Fitting a helical minibinder to a DUF2294 domain

The site on this DUF2294 domain-containing protein from Solirubrobacterales poses a mixed chemical problem. Its helices present aliphatic and aromatic side chains among charged ones, with backbone groups exposed nearby. A binder has to cover the nonpolar surface without depriving polar groups of water or of another partner.

The target sequence is MRSAISQAIVRIHAEYYGKGATQAKTYVWDNLVVTVLRDVLTVAERTLIEVDRADTVRDVRAKFQFSLEPTFRAAVERLTGRRVHSFMSQVDPGNGCGVEVFVLEPLAQGNDDDGPAAA

The starting minibinder, 92 residues long, is GAAAAREALAEDIGKLLQEYFDELIDILEDAIEEGDEKQVKKAKKAMKEIMKQFMKILGLIPEGNYPVKKIFEEFEDKIRRLEEKEKKREAA

In silico complex, binder last:
């Protein structure tokens, strides 16, 4: 499961950001899934950083991550069988690292109650 | 549904790639004027990579998505003008 999540996240990066990471590690603690990626920047992004446009890269990456949220959610939900409650994403342009954080909903408990709660 | 969401995503990514491209055009133009050949080469390489990514994203956008296609054509025009400017400077 952890390896499959890492591979899916790297493929999303390759397909949509233009470059996959060279390293990805996924950690799972209860309902928290964290993927840490290294070497995530494209040639274009590195060039912009070299000429003091790191704020542009940070801002554009944030917009990419907002646009890709449904794609990231779908991949993690498919691989875990659990719903994603919250998605948080960040890139560190200075070090070429990224992090994808998924807070999963708790396992379903009490939601299958068909009793008098029906309105 | 899924097709509409994919089209919206491709349009968003195209606009975001435009932000990178616009910055690189400014960098390339300054580098040409200063005669910084190393920076000209770097900026051109970066822009070529973005154009390739743009072409890939355009394959996901329906024919009627005029703003992104127009943006791509404008980039081609800007590159052509900068190449002419570069040649004119070399001839002088």
């Amino acid at each position: 499961m952890r390896s499959a999540i890492s591979q899916a996240i790297v493929r999303i990066h390759a397909e949509y950001y233009g470059k996959g990471a060279t390293q990805a590690k996924t950690y799972v603690w209860d309902n928290l899934v964290v993927t840490v990626l290294r070497d995530v920047l494209t040639v274009a992004e590195r060039t912009l950083i070299e000429v003091d446009r790191a704020d542009t890269v940070r801002d554009v990456r944030a917009k990419f991550q907002f646009s890709l949220e449904p794609t990231f959610r779908a991949a993690v939900e498919r691989l875990t069988g659990r719903r994603v409650h919250s998605f948080m994403s960040q890139v560190d342009p200075g070090n070429g690292c990224g992090v994808e954080v998924f807070v999963l909903e708790p396992l379903a408990q009490g939601n299958d109650d068909d009793g008098p709660a029906a309105a | 549904g899924a097709a509409a969401a994919r089209e919206a995503l491709a349009e968003d990514i195209g606009k975001l790639l435009q932000e990178y491209f616009d910055e690189l055009i400014d960098i390339l133009e300054d580098a040409i004027e200063e005669g910084d050949e190393k920076q000209v080469k770097k900026a051109k390489k970066a822009m070529k990579e973005i154009m390739k990514q743009f072409m890939k994203i355009l394959g996901l956008i329906p024919e009627g998505n005029y703003p992104v296609k127009k943006i791509f054509e404008e980039f081609e025009d800007k590159i052509r003008r900068l190449e002419e400017k570069e040649k004119k400077r070399e001839a002088a």

All structures and outcomes here are computed, and every verdict on binding is a prediction rather than a measurement.

The binder's first helix lies along the target's Leu48, Val60 and Phe64, while its second passes the target's Ala44 and Gly18. Each round mutates the current lead, which at first is the starting design.

Round 1 tests L17K, replacing a leucine that packs against the target's Phe64. In this model, the mutation appears to leave the binder no better or worse at binding, so it is not kept. The lysine hydrogen-bonds to the backbone of target Tyr16 and Tyr17, while the binder's Gln53 loses its bonds to those residues. One donor seems simply to displace another.

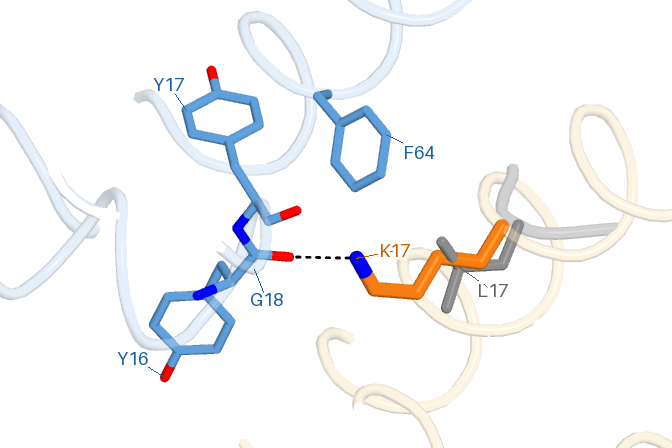
L17K beside target Tyr16, Tyr17, Gly18 and Phe64, with the old side chain gray, the new one orange and the target's residues blue. These views use one predicted model apiece and draw its polar contacts as dashes; a bond that most other predictions lack is treated as absent in the text.

Round 2 makes I50M on the second helix, where isoleucine rests on the target's Ala44. Introducing it decreases the predicted affinity, and the isoleucine stays. Methionine only grazes Ala44, and the binder's Gln53 loses its hydrogen bond to the backbone of target Tyr16. A longer, more flexible side chain may sit poorly here.

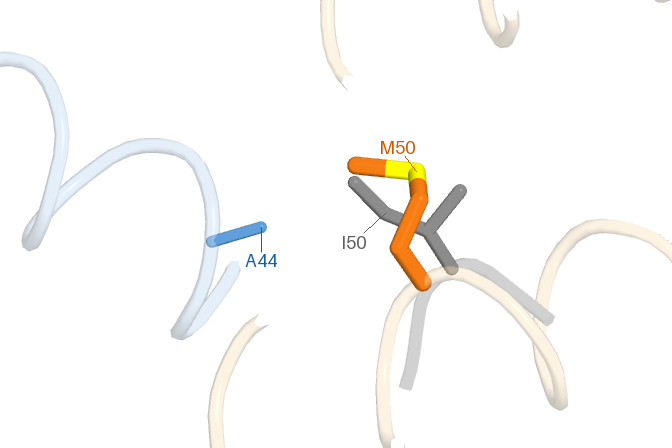
I50M beside target Ala44.

Round 3 pairs two first-helix mutations, L16A/I27V. Leu16 contacts the target's Val60, Lys63 and Phe64, and Ile27 contacts its Val51. The variant is predicted to be a better binder and becomes the current lead. Of those partners, Ala16 retains only Phe64, whereas Val27 keeps Val51 and adds the target's Arg53. The binder's Glu19 also packs against target Lys63. Smaller side chains may let the helix settle more comfortably, though neither mutation can be credited alone.

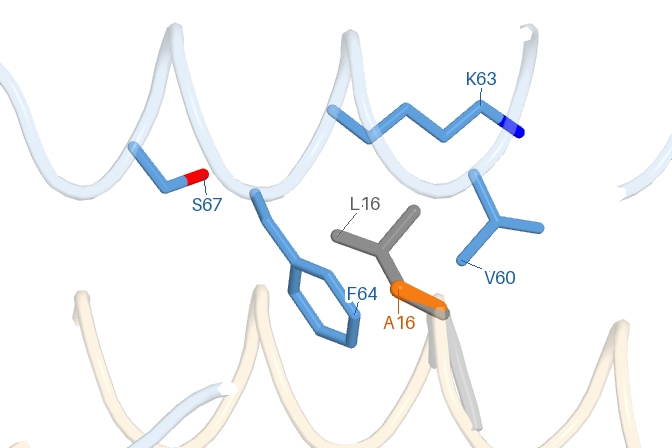
L16A beside target Val60, Lys63, Phe64 and Ser67.

Round 4 tries D12E/E49S. Asp12 hydrogen-bonds to the target's Ser67, while Glu49 packs on its Val43 and bonds to the backbone of Val43 and Ala44. Following these mutations, the modelled complex shows essentially unchanged binding, and neither is adopted. Both new residues make only glancing contact with the old partners. The lost hydrogen bonds may be worth little because water can take their place.

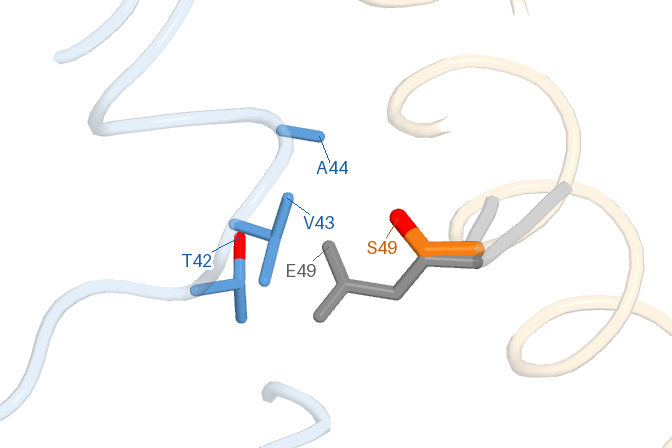
E49S beside target Thr42, Val43 and Ala44.

Round 5 introduces D12N/E19I. Asp12 still bonds to target Ser67, and Glu19 packs on target Val60 and Lys63, forming a salt bridge with the latter. In this model, the pair appears to improve binding, and both mutations enter the current lead. Asn12 hardly reaches Ser67. Ile19 keeps the packing without the salt bridge, and the binder's Ala16 now touches Lys63 too. A lysine's stem is hydrocarbon, so it and the valine may suit a nonpolar partner, although the two mutations are not tested separately.

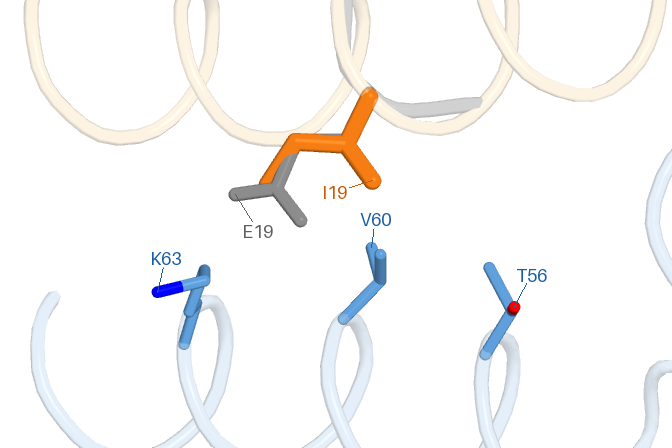
E19I beside target Thr56, Val60 and Lys63.

Round 6 makes Q39I, at a second-helix glutamine that only brushes the target's Val51. The mutation leaves the predicted affinity about the same and is set aside. Ile39 does pack on Val51, but the binder's Ala16 loses contact with target Lys63. The extra nonpolar contact may be too peripheral to matter.

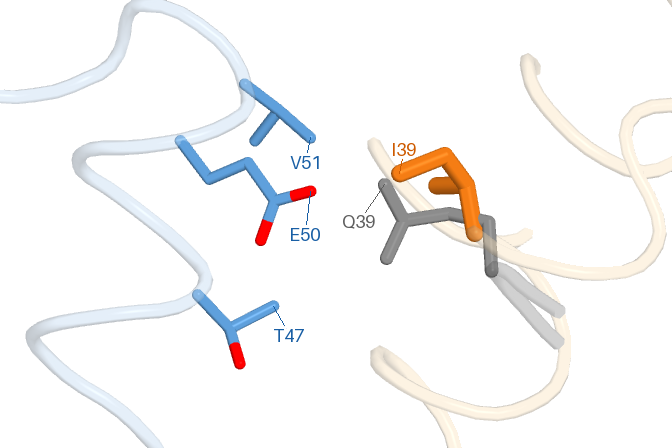
Q39I beside target Thr47, Glu50 and Val51.

Round 7 combines Y20Q/I50R. Tyr20 lies against the target's Glu45, Leu48, Thr56, Val57 and Val60 and hydrogen-bonds to Glu45, while Ile50 rests on its Ala44. The variant is predicted to be a far worse binder than the current lead and is discarded. Gln20 retains only Leu48. Arg50 keeps Ala44 and bonds to the backbone of target Tyr17. Losing a ring that supplies both broad packing and a hydrogen bond is the likely cost, but the arginine may contribute.

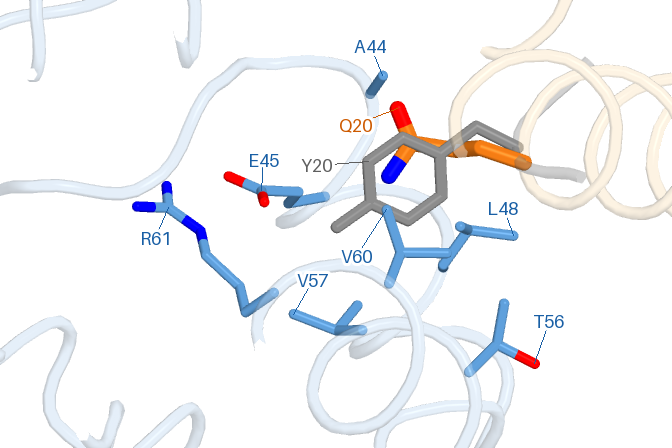
Y20Q beside target Glu45, Leu48, Thr56, Val57 and Val60.

Round 8 tests N12L/Q39Y, at residues that scarcely touch the target's Ser67 and Val51, respectively. Following these mutations, the modelled complex shows impaired binding, and both are dropped. Leu12 packs on Ser67, and Tyr39 packs on target Glu50 and Val51 and hydrogen-bonds to Glu50. Elsewhere, the binder's Ile13, Ala16 and Glu49 lose interactions with target Leu68, Lys63 and the Val43 backbone. Added bulk at the edges may disturb the fit between them.

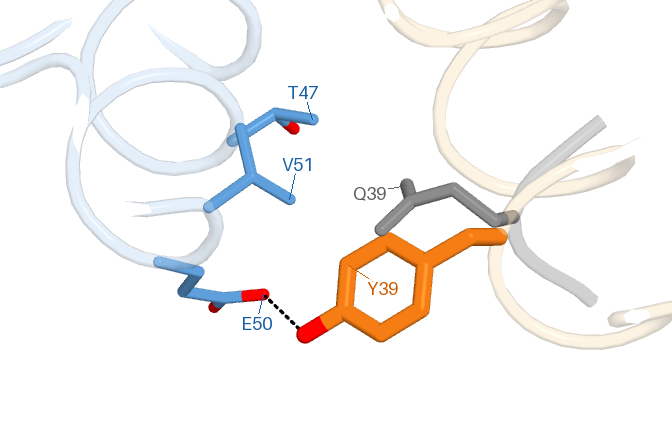
Q39Y beside target Thr47, Glu50 and Val51.

Round 9 reverses a charge with K42D, at a lysine that forms a salt bridge with the target's Glu50. In this model, binding appears neither better nor worse, and Lys42 is retained. The aspartate puts a negative charge close to Glu50, seemingly at little cost. Water may screen this pair well.

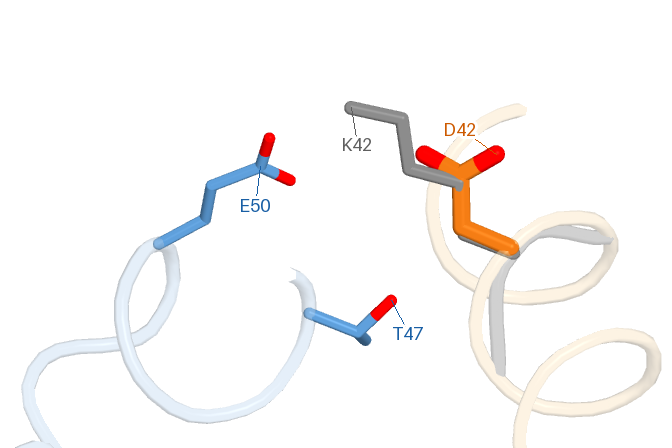
K42D beside target Thr47 and Glu50.

Round 10 makes A16P, where alanine packs on the target's Lys63 and Phe64. Introducing proline lowers the predicted affinity, so the alanine stays. Pro16 keeps both contacts, but the binder's Leu9 loses target Leu68. Proline lacks the amide hydrogen that a helix uses for its own bonding, and it probably distorts this stretch.

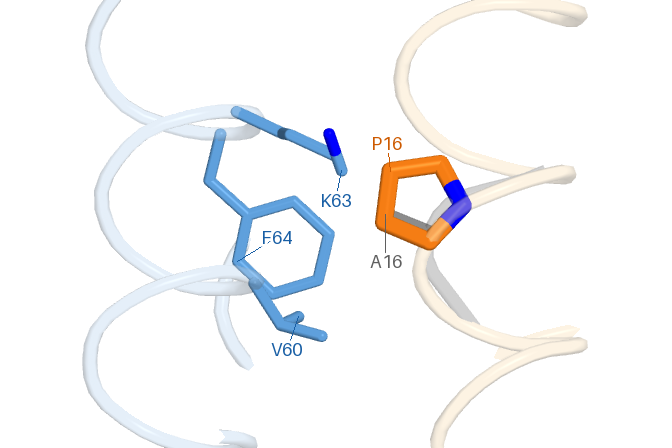
A16P beside target Val60, Lys63 and Phe64.

Round 11 tries Q53W. The binder's Gln53 packs on the target's Gly18 and bonds to the backbone of its Tyr16 and Tyr17. The variant is predicted to bind about as well as the current lead and does not replace it. Tryptophan keeps the Tyr16 bond and spreads across target Tyr17, Gly18, Thr42, Glu45 and Phe64. Covering polar groups and giving up the Tyr17 bond may offset the wider packing.

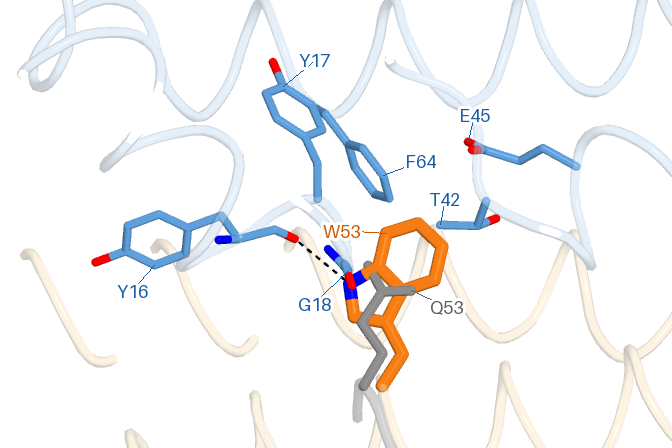
Q53W beside target Tyr16, Tyr17, Gly18, Thr42, Glu45 and Phe64.

Round 12 joins L24K/E49Y. Leu24 packs on the target's Leu48, and Glu49 engages its Val43 and the backbone of Val43 and Ala44. Following these mutations, predicted binding is severely impaired, and the variant is rejected. The model finds no reliable placement for the binder, so new contacts cannot be read. A charge facing Leu48 is a plausible cause, but the bulky tyrosine could also interfere.

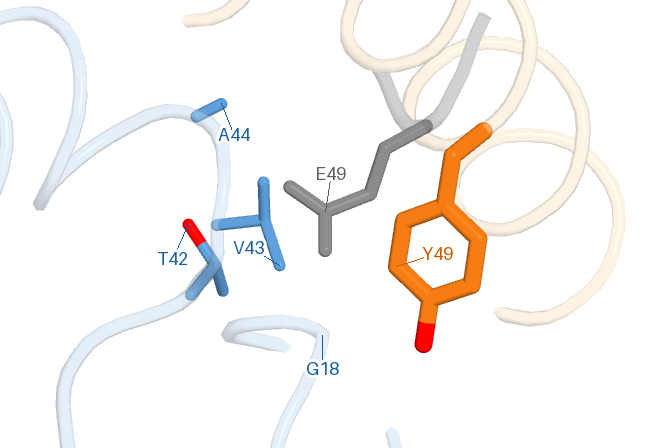
E49Y, laid onto the earlier design's pose, beside target Gly18, Thr42, Val43 and Ala44.

Round 13 makes I50V, shortening the isoleucine that rests on the target's Ala44. In this model, the mutation appears to leave the binder better at binding, and it joins the current lead. Valine barely reaches Ala44, and the binder's Gln53 trades its bond to the backbone of target Tyr17 for one to Glu15. Methionine also loosens the Ala44 contact, with the opposite result, so that contact explains neither outcome. A compact side chain may simply leave the helices more room to settle.

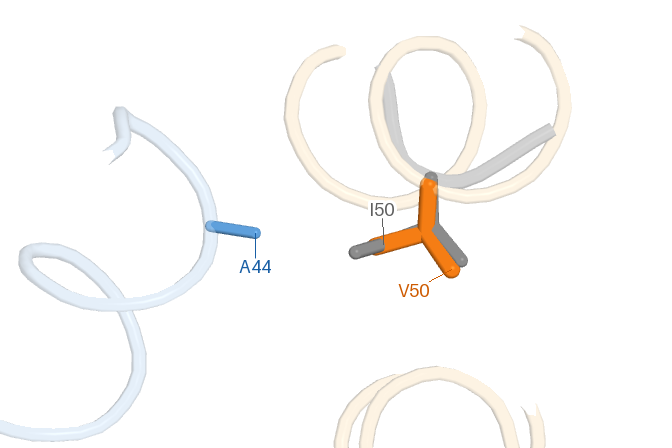
I50V beside target Ala44.

Round 14 tests D26E, at an aspartate that just grazes the target's Arg53. The mutation leaves the predicted affinity essentially unchanged and is not carried forward. The longer glutamate forms a salt bridge with Arg53. That arginine already pairs with the binder's Glu23, so another partner may add little.

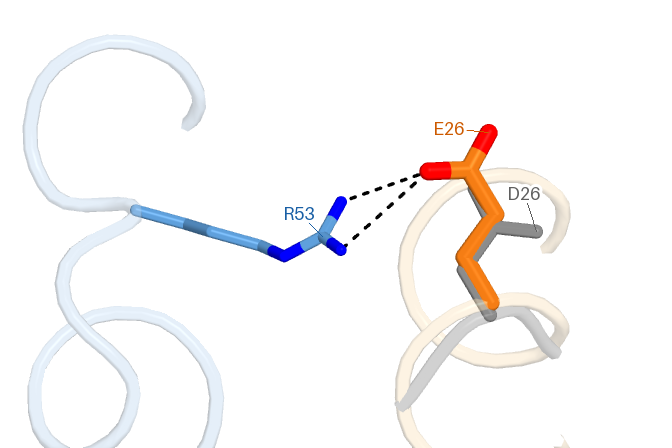
D26E beside target Arg53.

Round 15 introduces N12M/Y20R. Asn12 lightly touches the target's Ser67, while Tyr20 bonds to its Glu45 and packs broadly, now reaching its Phe64 as well. The variant is predicted to be a far worse binder, and the current lead stands. No trustworthy arrangement of the complex emerges. Arginine could in principle pair with Glu45, but it is probably a poor substitute for a ring among leucine and valine side chains. The methionine's share is unknown.

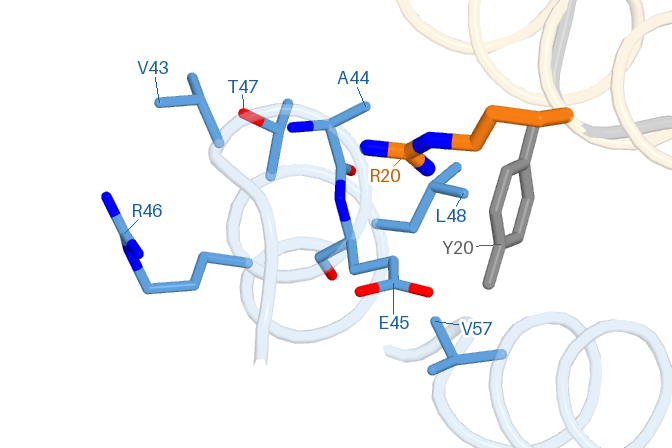
Y20R, laid onto the earlier design's pose, beside target Ala44, Glu45, Thr47, Leu48 and Val57.

Round 16 makes L24E, where leucine packs on the target's Thr47 and Leu48. Following this mutation, the modelled complex shows greatly impaired binding, and the leucine is kept. The binder again cannot be placed with confidence, this time because of a single change. Together with round 12, this suggests that burying a charge of either sign here is costly.

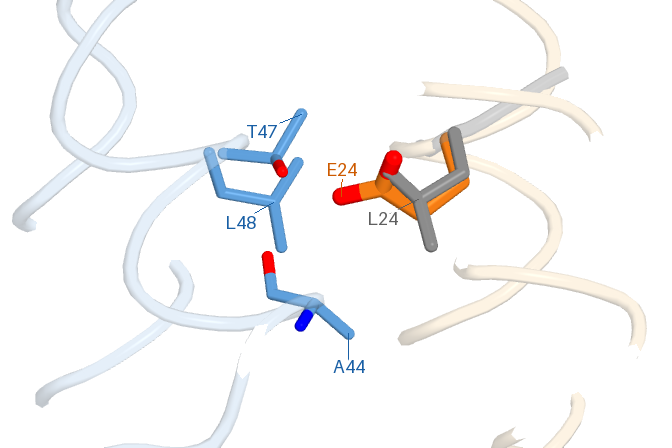
L24E, laid onto the earlier design's pose, beside target Ala44, Thr47 and Leu48.

Round 17 tries A46E, at an alanine that sits against the target's Ala44 and Thr47. In this model, the binder appears much worse at binding, so Ala46 remains. Glutamate keeps both contacts, adds target Val43 and hydrogen-bonds to Thr47. On the first helix, however, Tyr20 loses target Phe64, and Val27 loses target Val51 and Arg53. A large, charged side chain in this close approach probably pushes the binder out of position.

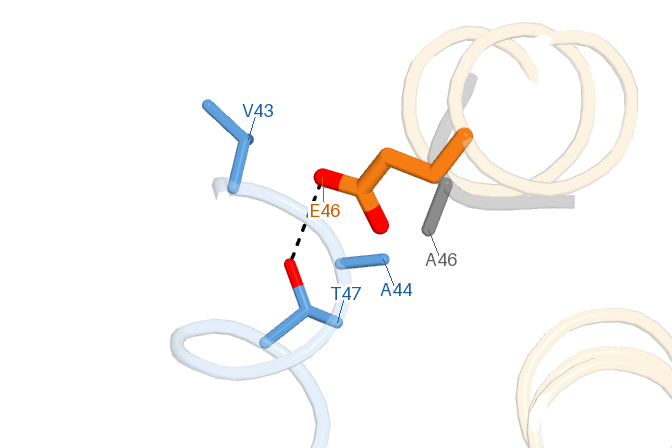
A46E beside target Val43, Ala44 and Thr47.

Round 18 combines E23Y/L24V. Glu23 forms a salt bridge with the target's Arg53 and packs on its Thr56, while Leu24 covers its Thr47 and Leu48. Introducing the pair decreases the predicted affinity, and neither is kept. Tyr23 packs on Leu48, Arg53 and Thr56 but cannot form the salt bridge, and Val24 retains only Leu48. The binder's Tyr20 also loses target Thr56 and Phe64. Either mutation could be loosening the packing around Tyr20.

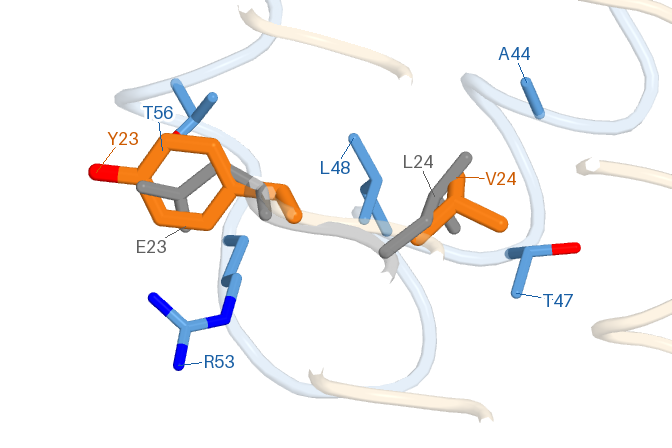
E23Y/L24V beside target Ala44, Thr47, Leu48, Arg53 and Thr56.

The best design is the lead from round 13, carrying D12N/L16A/E19I/I27V/I50V. It is predicted to bind far better than the starting design, with a confidently modelled interface.

Its sequence is GAAAAREALAENIGKALQIYFDELIDVLEDAIEEGDEKQVKKAKKAMKEVMKQFMKILGLIPEGNYPVKKIFEEFEDKIRRLEEKEKKREAA

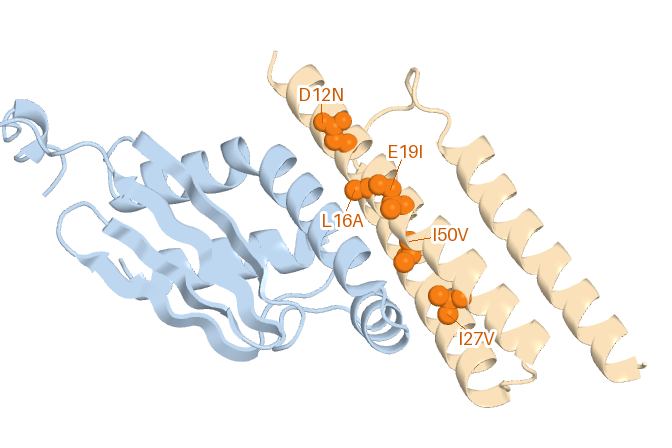
The final complex, with the target pale blue, the binder pale orange and the side chains that differ from the start shown as orange spheres.

For this target, the predictions favor an interface centered on the binder's Tyr20 and Leu24. Position 20 seems to need a ring that covers target Leu48, Val57 and Val60 while hydrogen-bonding to Glu45, although it is only ever changed alongside another residue. Position 24 favors an uncharged, nonpolar side chain against target Thr47 and Leu48. The binder's Leu9, Ile13 and Leu17 extend the packing toward target Phe64 and Leu68, and its Glu23 pairs with target Arg53.

Around this center, the predictions favor compact residues on the binder: alanine at 46, valine at 50 and, as a pair, alanine at 16 and valine at 27. Isoleucine at 19, facing target Val60 and Lys63, is favored together with asparagine at 12. Changing the salt bridges at binder positions 26 and 42, or adding packing at 39 and 53, brings no predicted gain. The changes to avoid are charge at 24, glutamate at 46, proline at 16, methionine at 50 and, most likely, loss of the tyrosine at 20.